# Side-chain swaps in a nanobody against RaiA

The target was the ribosome-associated translation inhibitor RaiA from Ancylomarina.

Target sequence: MKVNIQAVGFNADVKLEDFVNNRVNKLLKLDDDVTSVEVFLRAEKPSVVENKEVEIKFNIPGGDIFAQKQSKTFEEAVDLAADALKRQITKRKEKLRGK

Starting nanobody, numbered sequentially along the chain: EVQLVESGGGVVQPGGSLRLSCAASGFTISDYPMYWYRQAAGIERELIASIFRLGQTSYVDSVKGRFTISRDNSENTMYLQMNSLRAEDTGLYYCAKNKYGRGGDYEGNRAPVDVWGQGTLVTVSS

In silico complex, binder last:
Amino acid sequence: MKVNIQAVGFNADVKLEDFVNNRVNKLLKLDDDVTSVEVFLRAEKPSVVENKEVEIKFNIPGGDIFAQKQSKTFEEAVDLAADALKRQITKRKEKLRGK
Amino acid sequence: EVQLVESGGGVVQPGGSLRLSCAASGFTISDYPMYWYRQAAGIERELIASIFRLGQTSYVDSVKGRFTISRDNSENTMYLQMNSLRAEDTGLYYCAKNKYGRGGDYEGNRAPVDVWGQGTLVTVSS
């Protein structure tokens, strides 16, 4: 399975891409049903203080999960989005276990 | 003041196409995740398509590959292009705005909607 990262309007360097992949892959270890991951990164106008935006979608048969965060750095926004996705994965696994 | 108005519904034969529009006023459509829902008779509304702030889209499996959600920020309008229509696509189609925009948390499967349109009817029959 491949994590697709799109940097809208800029070129993400290798360090940022590695950071994103590392955080996403930790989550993928928690849920085998994820078929793909799409990550969108965008920098807003410099005049916006928290101008780094991240959207992460996990494609899951029967119901995608999604998180959007905005922060001063892409790394912080990615961490916040990963935390949100972790909560959604945990909730999904508890629901499946209670069958 | 915040309003969503759907249009473009009608009667179409199976295999046909329709394009629905959702005109937004009172807010900037690109600041919020936006959705299309549909409601068939006797069934609760279901989310069928989503477009997020940065342009990612998501669809339920039953419409994937046939429907395309899009938006035109200069017209403050969202669209749903519906191709290869089937009888099971018959129903009322609603556009919806997520309560939270820039900087908010949300889950795609349980979007907290605060504004609905009035709905536009799509009938697929021969």
């Amino acid at each position: 399975m491949k994590v697709n990262i799109q940097a809208v309007g800029f070129n993400a360097d290798v360090k940022l891409e590695d950071f994103v992949n590392n955080r996403v892959n930790k989550l993928l270890k928690l849920d085998d049903d994820v078929t793909s991951v799409e990550v969108f990164l965008r920098a807003e106008k410099p005049s916006v203080v928290e101008n780094k935006e991240v959207e992460i979608k996990f494609n899951i048969p029967g119901g995608d999960i999604f998180a959007q965060k905005q922060s001063k750095t892409f790394e912080e926004a990615v961490d916040l989005a990963a935390d949100a996705l972790k909560r959604q994965i945990t909730k999904r696994k508890e629901k499946l276990r209670g069958k | 003041e915040v309003q969503l108005v759907e249009s473009g519904g009608g009667v179409v034969q199976p295999g046909g196409s329709l394009r629905l529009s959702c005109a937004a006023s009172g807010f900037t459509i690109s600041d919020y995740p936006m959705y299309w829902y549909r409601q068939a008779a006797g069934i609760e509304r279901e989310l069928i398509a989503s477009i997020f702030r940065l342009g990612q889209t998501s669809y339920v499996d039953s419409v994937k590959g046939r429907f395309t959600i899009s938006r035109d920020n200069s017209e403050n309008t969202m669209y749903l292009q519906m191709n290869s229509l089937r009888a099971e696509d018959t129903g009322l189609y609603y556009c919806a705005k997520n309560k939270y925009g820039r900087g908010g948390d949300y889950e795609g499967n349980r979007a907290p909607v605060d504004v609905w349109g009035q709905g536009t009817l799509v009938t697929v029959s021969s």

All structures and binding effects described here came from computational prediction rather than measurement.

## Variant 1

The starting binder received two swaps: Q to M at position 56 in CDR2 and D to E at position 105 in CDR3. Q56 had touched target E38 and F40 and hydrogen-bonded to the target's E55 backbone, while D105 had formed a salt bridge with target K69.

The pair was predicted to strengthen binding and became the baseline. M56 lay across target strand residues E38, V39, F40, E55, K57 and F66. E105 only grazed the target, but binder E107 gained a salt bridge with target R87. The flexible, nonpolar methionine plausibly suited this surface, although neither swap was tested alone.

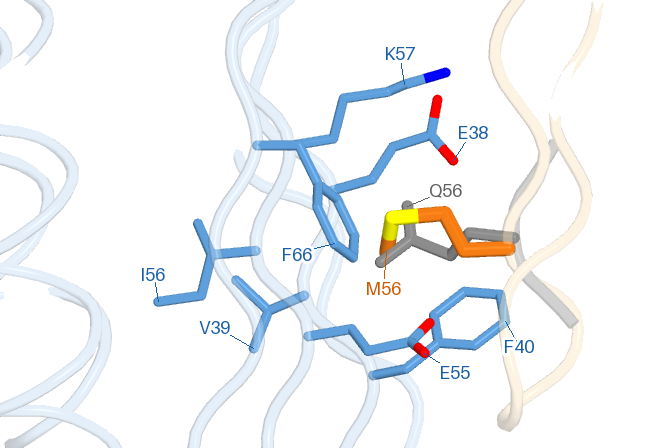
Q to M at position 56, with the old side chain gray, the new one orange and target residues including E38, F40 and F66 blue. These views use one predicted model apiece and draw its polar contacts as dashes; the text goes by what most predictions agree on, which may be fewer bonds.

## Variant 2

The swap was R to H at position 53 in CDR2. R53 had formed a salt bridge with target E53, close to the positive target R42.

Histidine was predicted to bind worse and was dropped. It kept the backbone hydrogen bond to target E55 and bonded to R42, but lost the salt bridge, probably because it is shorter and mostly uncharged.

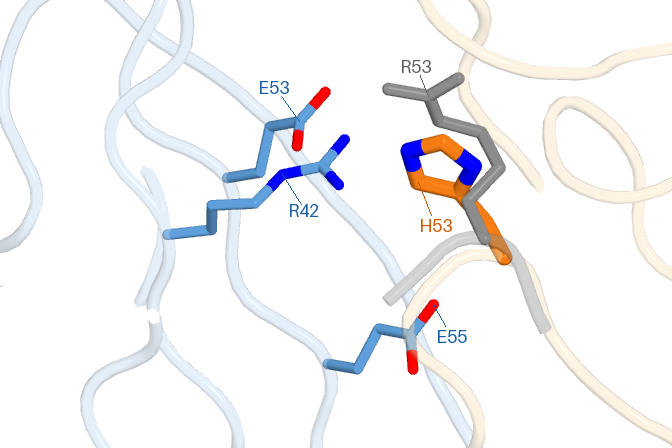
R to H at position 53, beside target R42, E53 and E55.

## Variant 3

In CDR3, Y to K at position 100 replaced a residue with no stable target contact.

The swap was predicted to be neutral and was not retained. Lysine also made no lasting contact, and nearby gains and losses, including new backbone hydrogen bonds to target Q68, apparently balanced out.

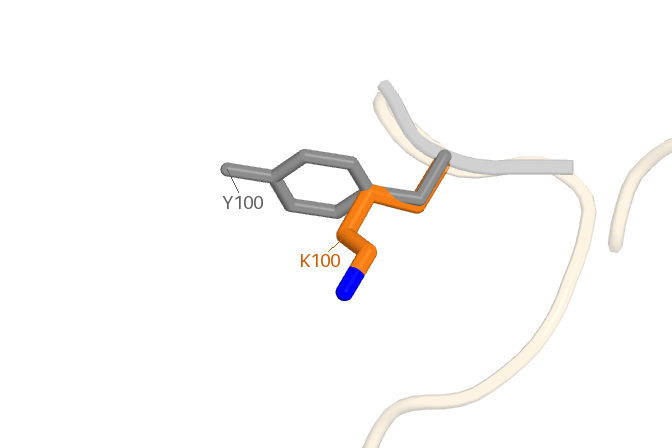
Y to K at position 100, with no target residue near enough to draw.

## Variant 4

F to D at position 52 replaced a CDR2 ring that had rested against target F66.

This was predicted to destabilize the complex greatly, and F52 stayed. The variant could not be placed reliably on the target. A likely cause was the cost of setting a charge against a nonpolar ring.

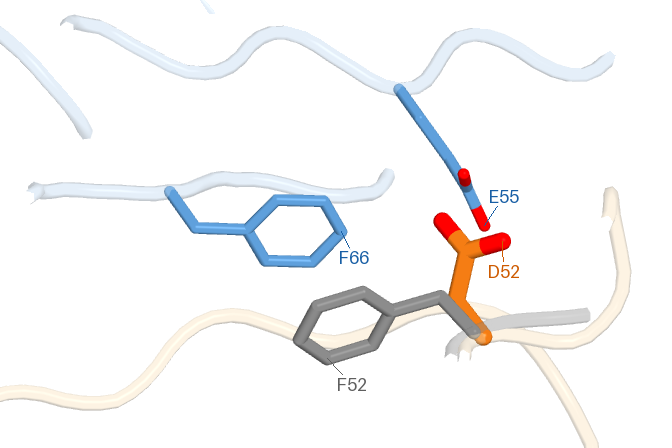
F to D at position 52, overlaid on the baseline pose near target E55 and F66.

## Variant 5

F to H at position 52 was combined with N to S at position 109 in CDR3. F52 had contacted target F66, while N109 had brushed target D64 and Q88.

The combination was predicted to weaken binding and was set aside. H52 still met F66, but S109 had no steady partner, and hydrogen bonds from binder S58 to target D64 and binder G108 to target F66 disappeared. The more polar ring may have suited F66 less well, though either swap could have been responsible.

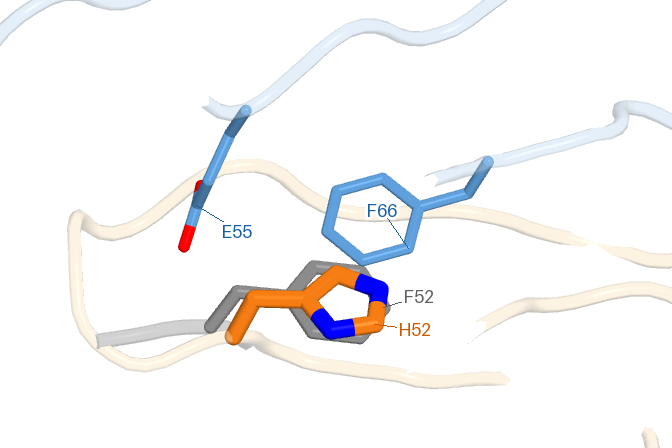
F to H at position 52, beside target E55 and F66.

## Variant 6

Y to N at position 106 altered a CDR3 residue lying against target F66 and Q68.

The swap was predicted to be deleterious, so Y106 remained. Asparagine still touched F66 and added hydrogen bonds to Q68, which apparently did not compensate for the lost aromatic surface.

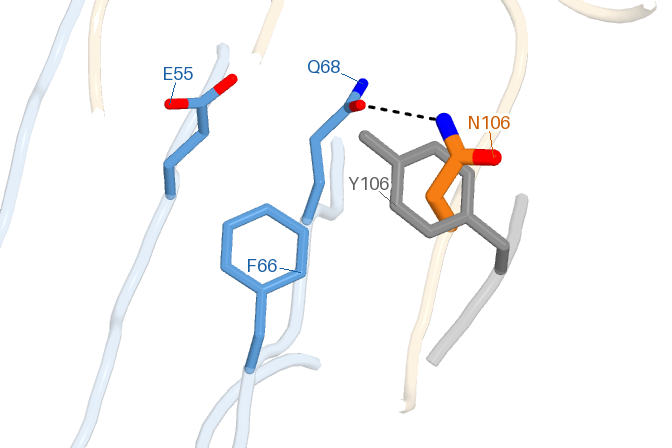
Y to N at position 106, with target E55, F66 and Q68.

## Variant 7

This variant carried L to I at position 54 in CDR2. Leucine had contacted target F40, R42 and E55, with a backbone hydrogen bond to E55.

Isoleucine was predicted to stabilize the complex and entered the baseline. It preserved those contacts and also reached target V8 and E53, while binder M56 gained a backbone hydrogen bond to target E55. Since the two residues are isomers, branching nearer the backbone probably gave a closer fit.

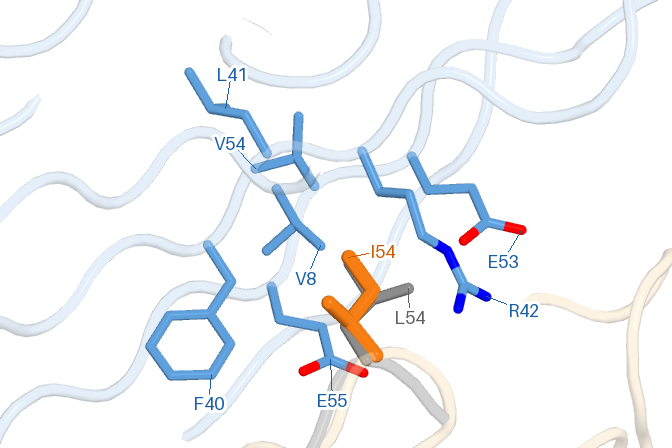
L to I at position 54, among target V8, F40, R42, E53 and E55.

## Variant 8

R to G at position 53 accompanied G to N at position 104 in CDR3. R53 had paired with target E53, and G104 had skimmed target Q68 and Q70.

Together they were predicted to be severely damaging, and neither was kept. G53 offered only backbone hydrogen bonds, and N104 scarcely reached Q68. The lost salt bridge and a looser CDR2 were plausible causes, but a cost from N104 could not be excluded.

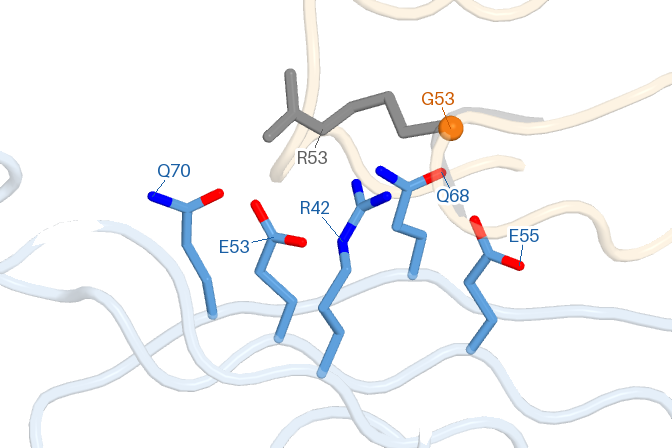
R to G at position 53, near target R42, E53 and E55.

## Variant 9

G to Y at position 108 put a ring where CDR3 had lightly touched target F66 and Q88.

It was predicted to be tolerated, with no clear gain, and the baseline stood. Y108 met target I65 and binder R53 met target Q68, but these added contacts did not explain the unchanged outcome.

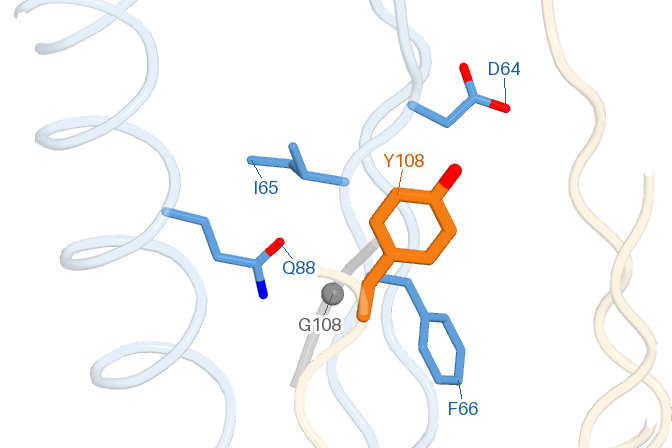
G to Y at position 108, with target D64, I65, F66 and Q88.

## Variant 10

CDR3 received E to Y at position 107 and A to V at position 111. E107 had formed a salt bridge with target R87, whereas A111 had no persistent target contact.

Predicted to be advantageous, both swaps joined the baseline. Y107 lay against target I65, Q88, K91 and R92 and hydrogen-bonded to the R92 backbone. Binder G104 and Y106 gained main-chain hydrogen bonds with target Q68 and F66, respectively. The tyrosine may have anchored the loop between strand and helix, although V111, still without a partner, could have acted indirectly.

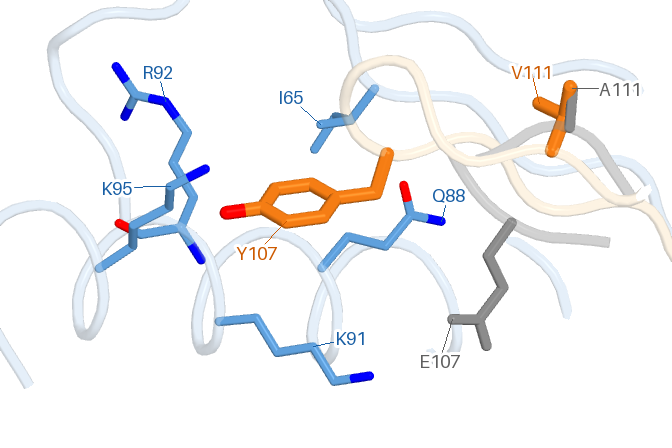
E to Y at position 107 and A to V at position 111, with the old binder overlaid on the new pose near target I65, Q88, K91 and R92.

## Variant 11

F to L at position 52 exchanged the ring touching target F66 for an aliphatic side chain.

This variant was predicted to bind worse and was discarded. Leucine contacted target E55 and F66, but binder M56 lost touch with F66, and binder E105 lost a salt bridge it had by then formed with target K69. Nonpolar character alone seemed insufficient, suggesting that the ring's shape mattered.

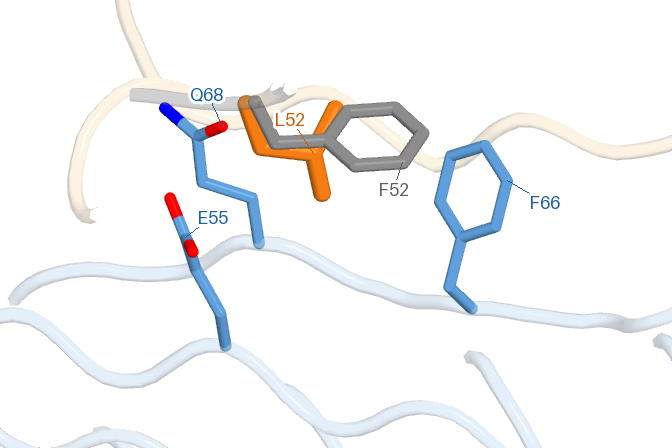
F to L at position 52, beside target E55, F66 and Q68.

## Variant 12

I to L at position 54 and Y to E at position 107 restored two starting residues. I54 had occupied the patch around target V8 and F40, while Y107 had spanned target I65 and the helix.

The reversal was predicted to weaken binding sharply, leaving the baseline unchanged. L54 lost target V8 and V54, and E107 made only glancing contacts. Variant 7 implicated the leucine, and removing the tyrosine probably added to the cost.

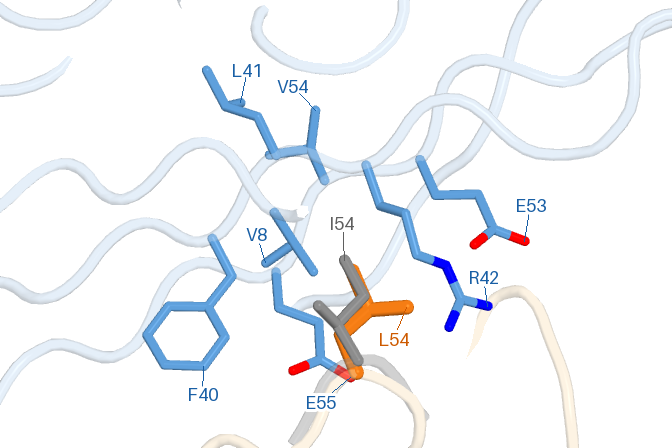
I to L at position 54, among target V8, F40, R42 and V54.

## Variant 13

Two CDR3 swaps were paired: R to P at position 102 and Y to S at position 106. R102 had formed a salt bridge with target E44 and touched target Q70, and Y106 had leaned on target D64 and F66.

The pair was predicted to destabilize the complex and was dropped. P102 kept only Q70, while S106 retained its contact and main-chain bond with F66. The missing charge, the missing ring or proline's rigidity could each have contributed.

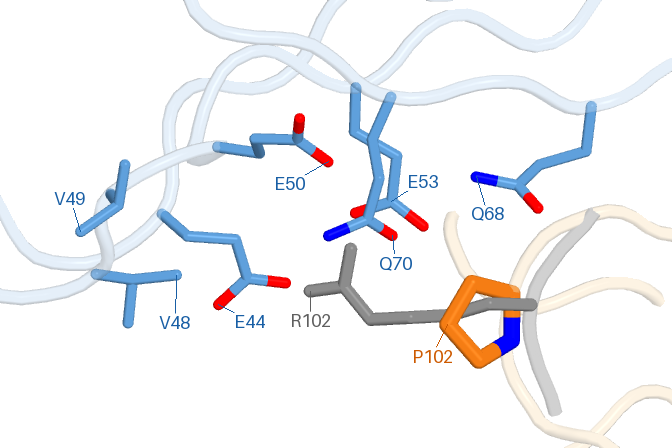
R to P at position 102, near target E44, E53 and Q70.

## Variant 14

M to R at position 56 came with R to H at position 102. M56 had stretched across the target strands bearing F40, K57 and F66, and R102 had paired with target E44.

These swaps were predicted to be highly deleterious and were rejected. No dependable binding arrangement emerged. Burying a positive charge near target K57 and giving up the E44 salt bridge were both possible causes.

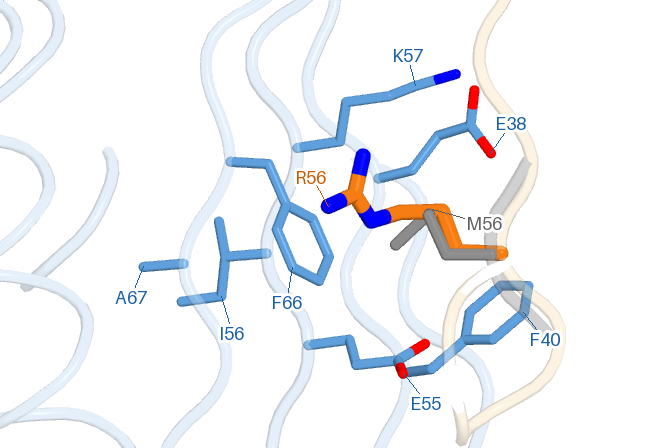
M to R at position 56, overlaid on the baseline pose near target E38, F40, K57 and F66.

## Variant 15

The swaps were G to D at position 104 and E to R at position 105. G104 had shared a main-chain hydrogen bond with target Q68, while E105 had formed salt bridges with target K69 and R87.

The variant was predicted to bind far worse and was not carried forward. Its placement on the target was uncertain. Repulsion of R105 by K69 and R87 seemed likely, although the effect of D104 could not be separated.

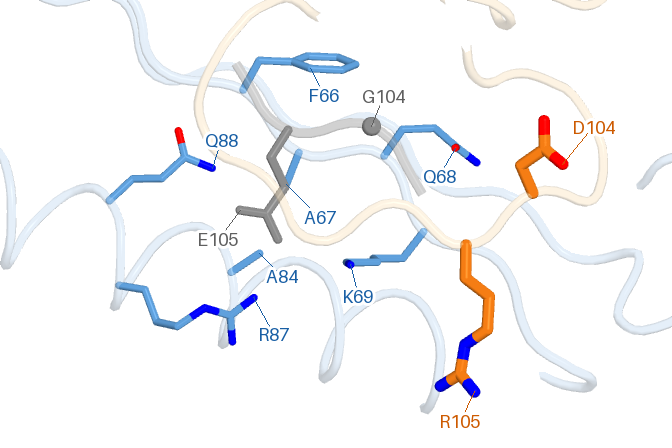
G to D at position 104 and E to R at position 105, overlaid on the baseline pose near target Q68, K69 and R87.

## Variant 16

R to H at position 53 was applied to the updated baseline, where R53 formed salt bridges with target E44 and E53.

Here it was predicted to weaken binding greatly, and arginine stayed. H53 hydrogen-bonded to target R42 and E53 but made neither salt bridge. The penalty exceeded that in variant 2, perhaps because the E44 pairing was now also at stake.

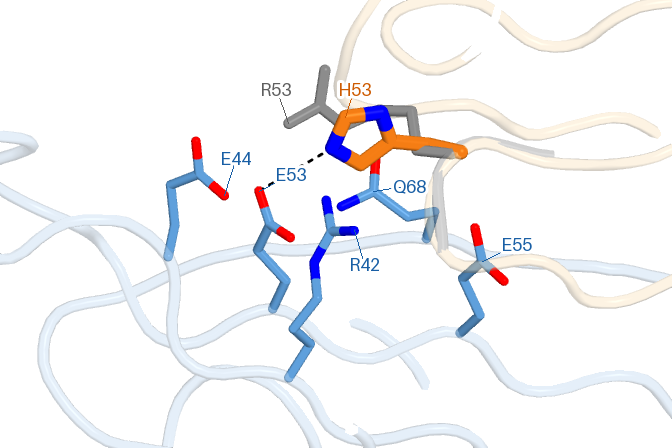
R to H at position 53, with target R42, E44, E53 and E55.

## Variant 17

I to F at position 54 was paired with E to Q at position 105. I54 had nestled among target residues including V8, F40 and V54, and E105 had bridged target K69 and R87.

The changes were predicted to be strongly damaging, so the baseline held. Despite its size, F54 lost V8 and V54, and the uncharged Q105 made only faint contacts. Poorer fit and lost charge pairing may both have mattered.

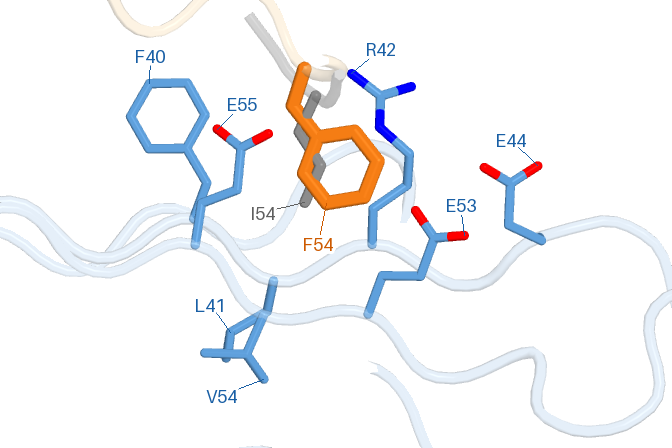
I to F at position 54, beside target F40, R42, E53 and E55.

## Variant 18

G to I at position 104 added a side chain where the binder's main chain had hydrogen-bonded to that of target Q68.

The swap was predicted to be beneficial and was kept. I104 preserved that bond and settled against target F66 and Q68, probably burying more nonpolar surface without disturbing the backbone pairing.

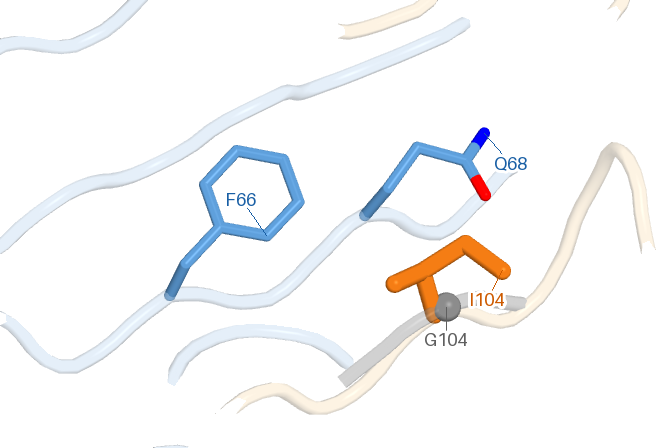
G to I at position 104, with target F66 and Q68.

## What the predictions favored

Variant 18 was the best design overall and was predicted to bind far better than the starting nanobody. Its new residues were I54, M56, I104, E105, Y107 and V111.

Final sequence: EVQLVESGGGVVQPGGSLRLSCAASGFTISDYPMYWYRQAAGIERELIASIFRIGMTSYVDSVKGRFTISRDNSENTMYLQMNSLRAEDTGLYYCAKNKYGRGIEYYGNRVPVDVWGQGTLVTVSS

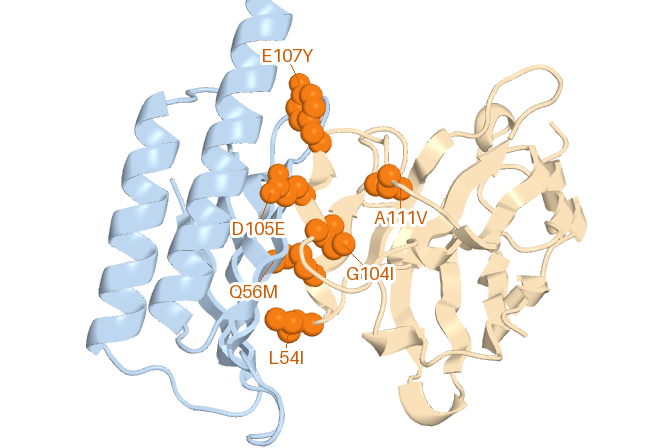
The final complex, with the target pale blue, the binder pale orange and side chains differing from the start as orange spheres.

In CDR2, the predictions favored well-fitted nonpolar side chains against the target's strands: F52 against target F66, the beta-branched I54 near target V8 and F40, and the flexible M56 across the sheet. Beside them, the long, positive R53 reached target E44 and E53.

In CDR3, they favored nonpolar I104 and aromatic Y106 over target F66, with main-chain hydrogen bonds along that strand. The preferred design also placed positive R102 by target E44 and E53, negative E105 between target K69 and R87, and aromatic Y107 against target I65 and R92. Support for binder positions 56, 102, 105 and 107 came only from paired swaps and was less certain.

The predictions argued against replacing the binder's rings at 52 and 106, removing arginine at 53, or using leucine at 54. More tentatively, they disfavored phenylalanine at 54, a positive charge at 56, and losing the charges at 102 and 105. Extra hydrogen bonds or contacts alone did not ensure better predicted binding.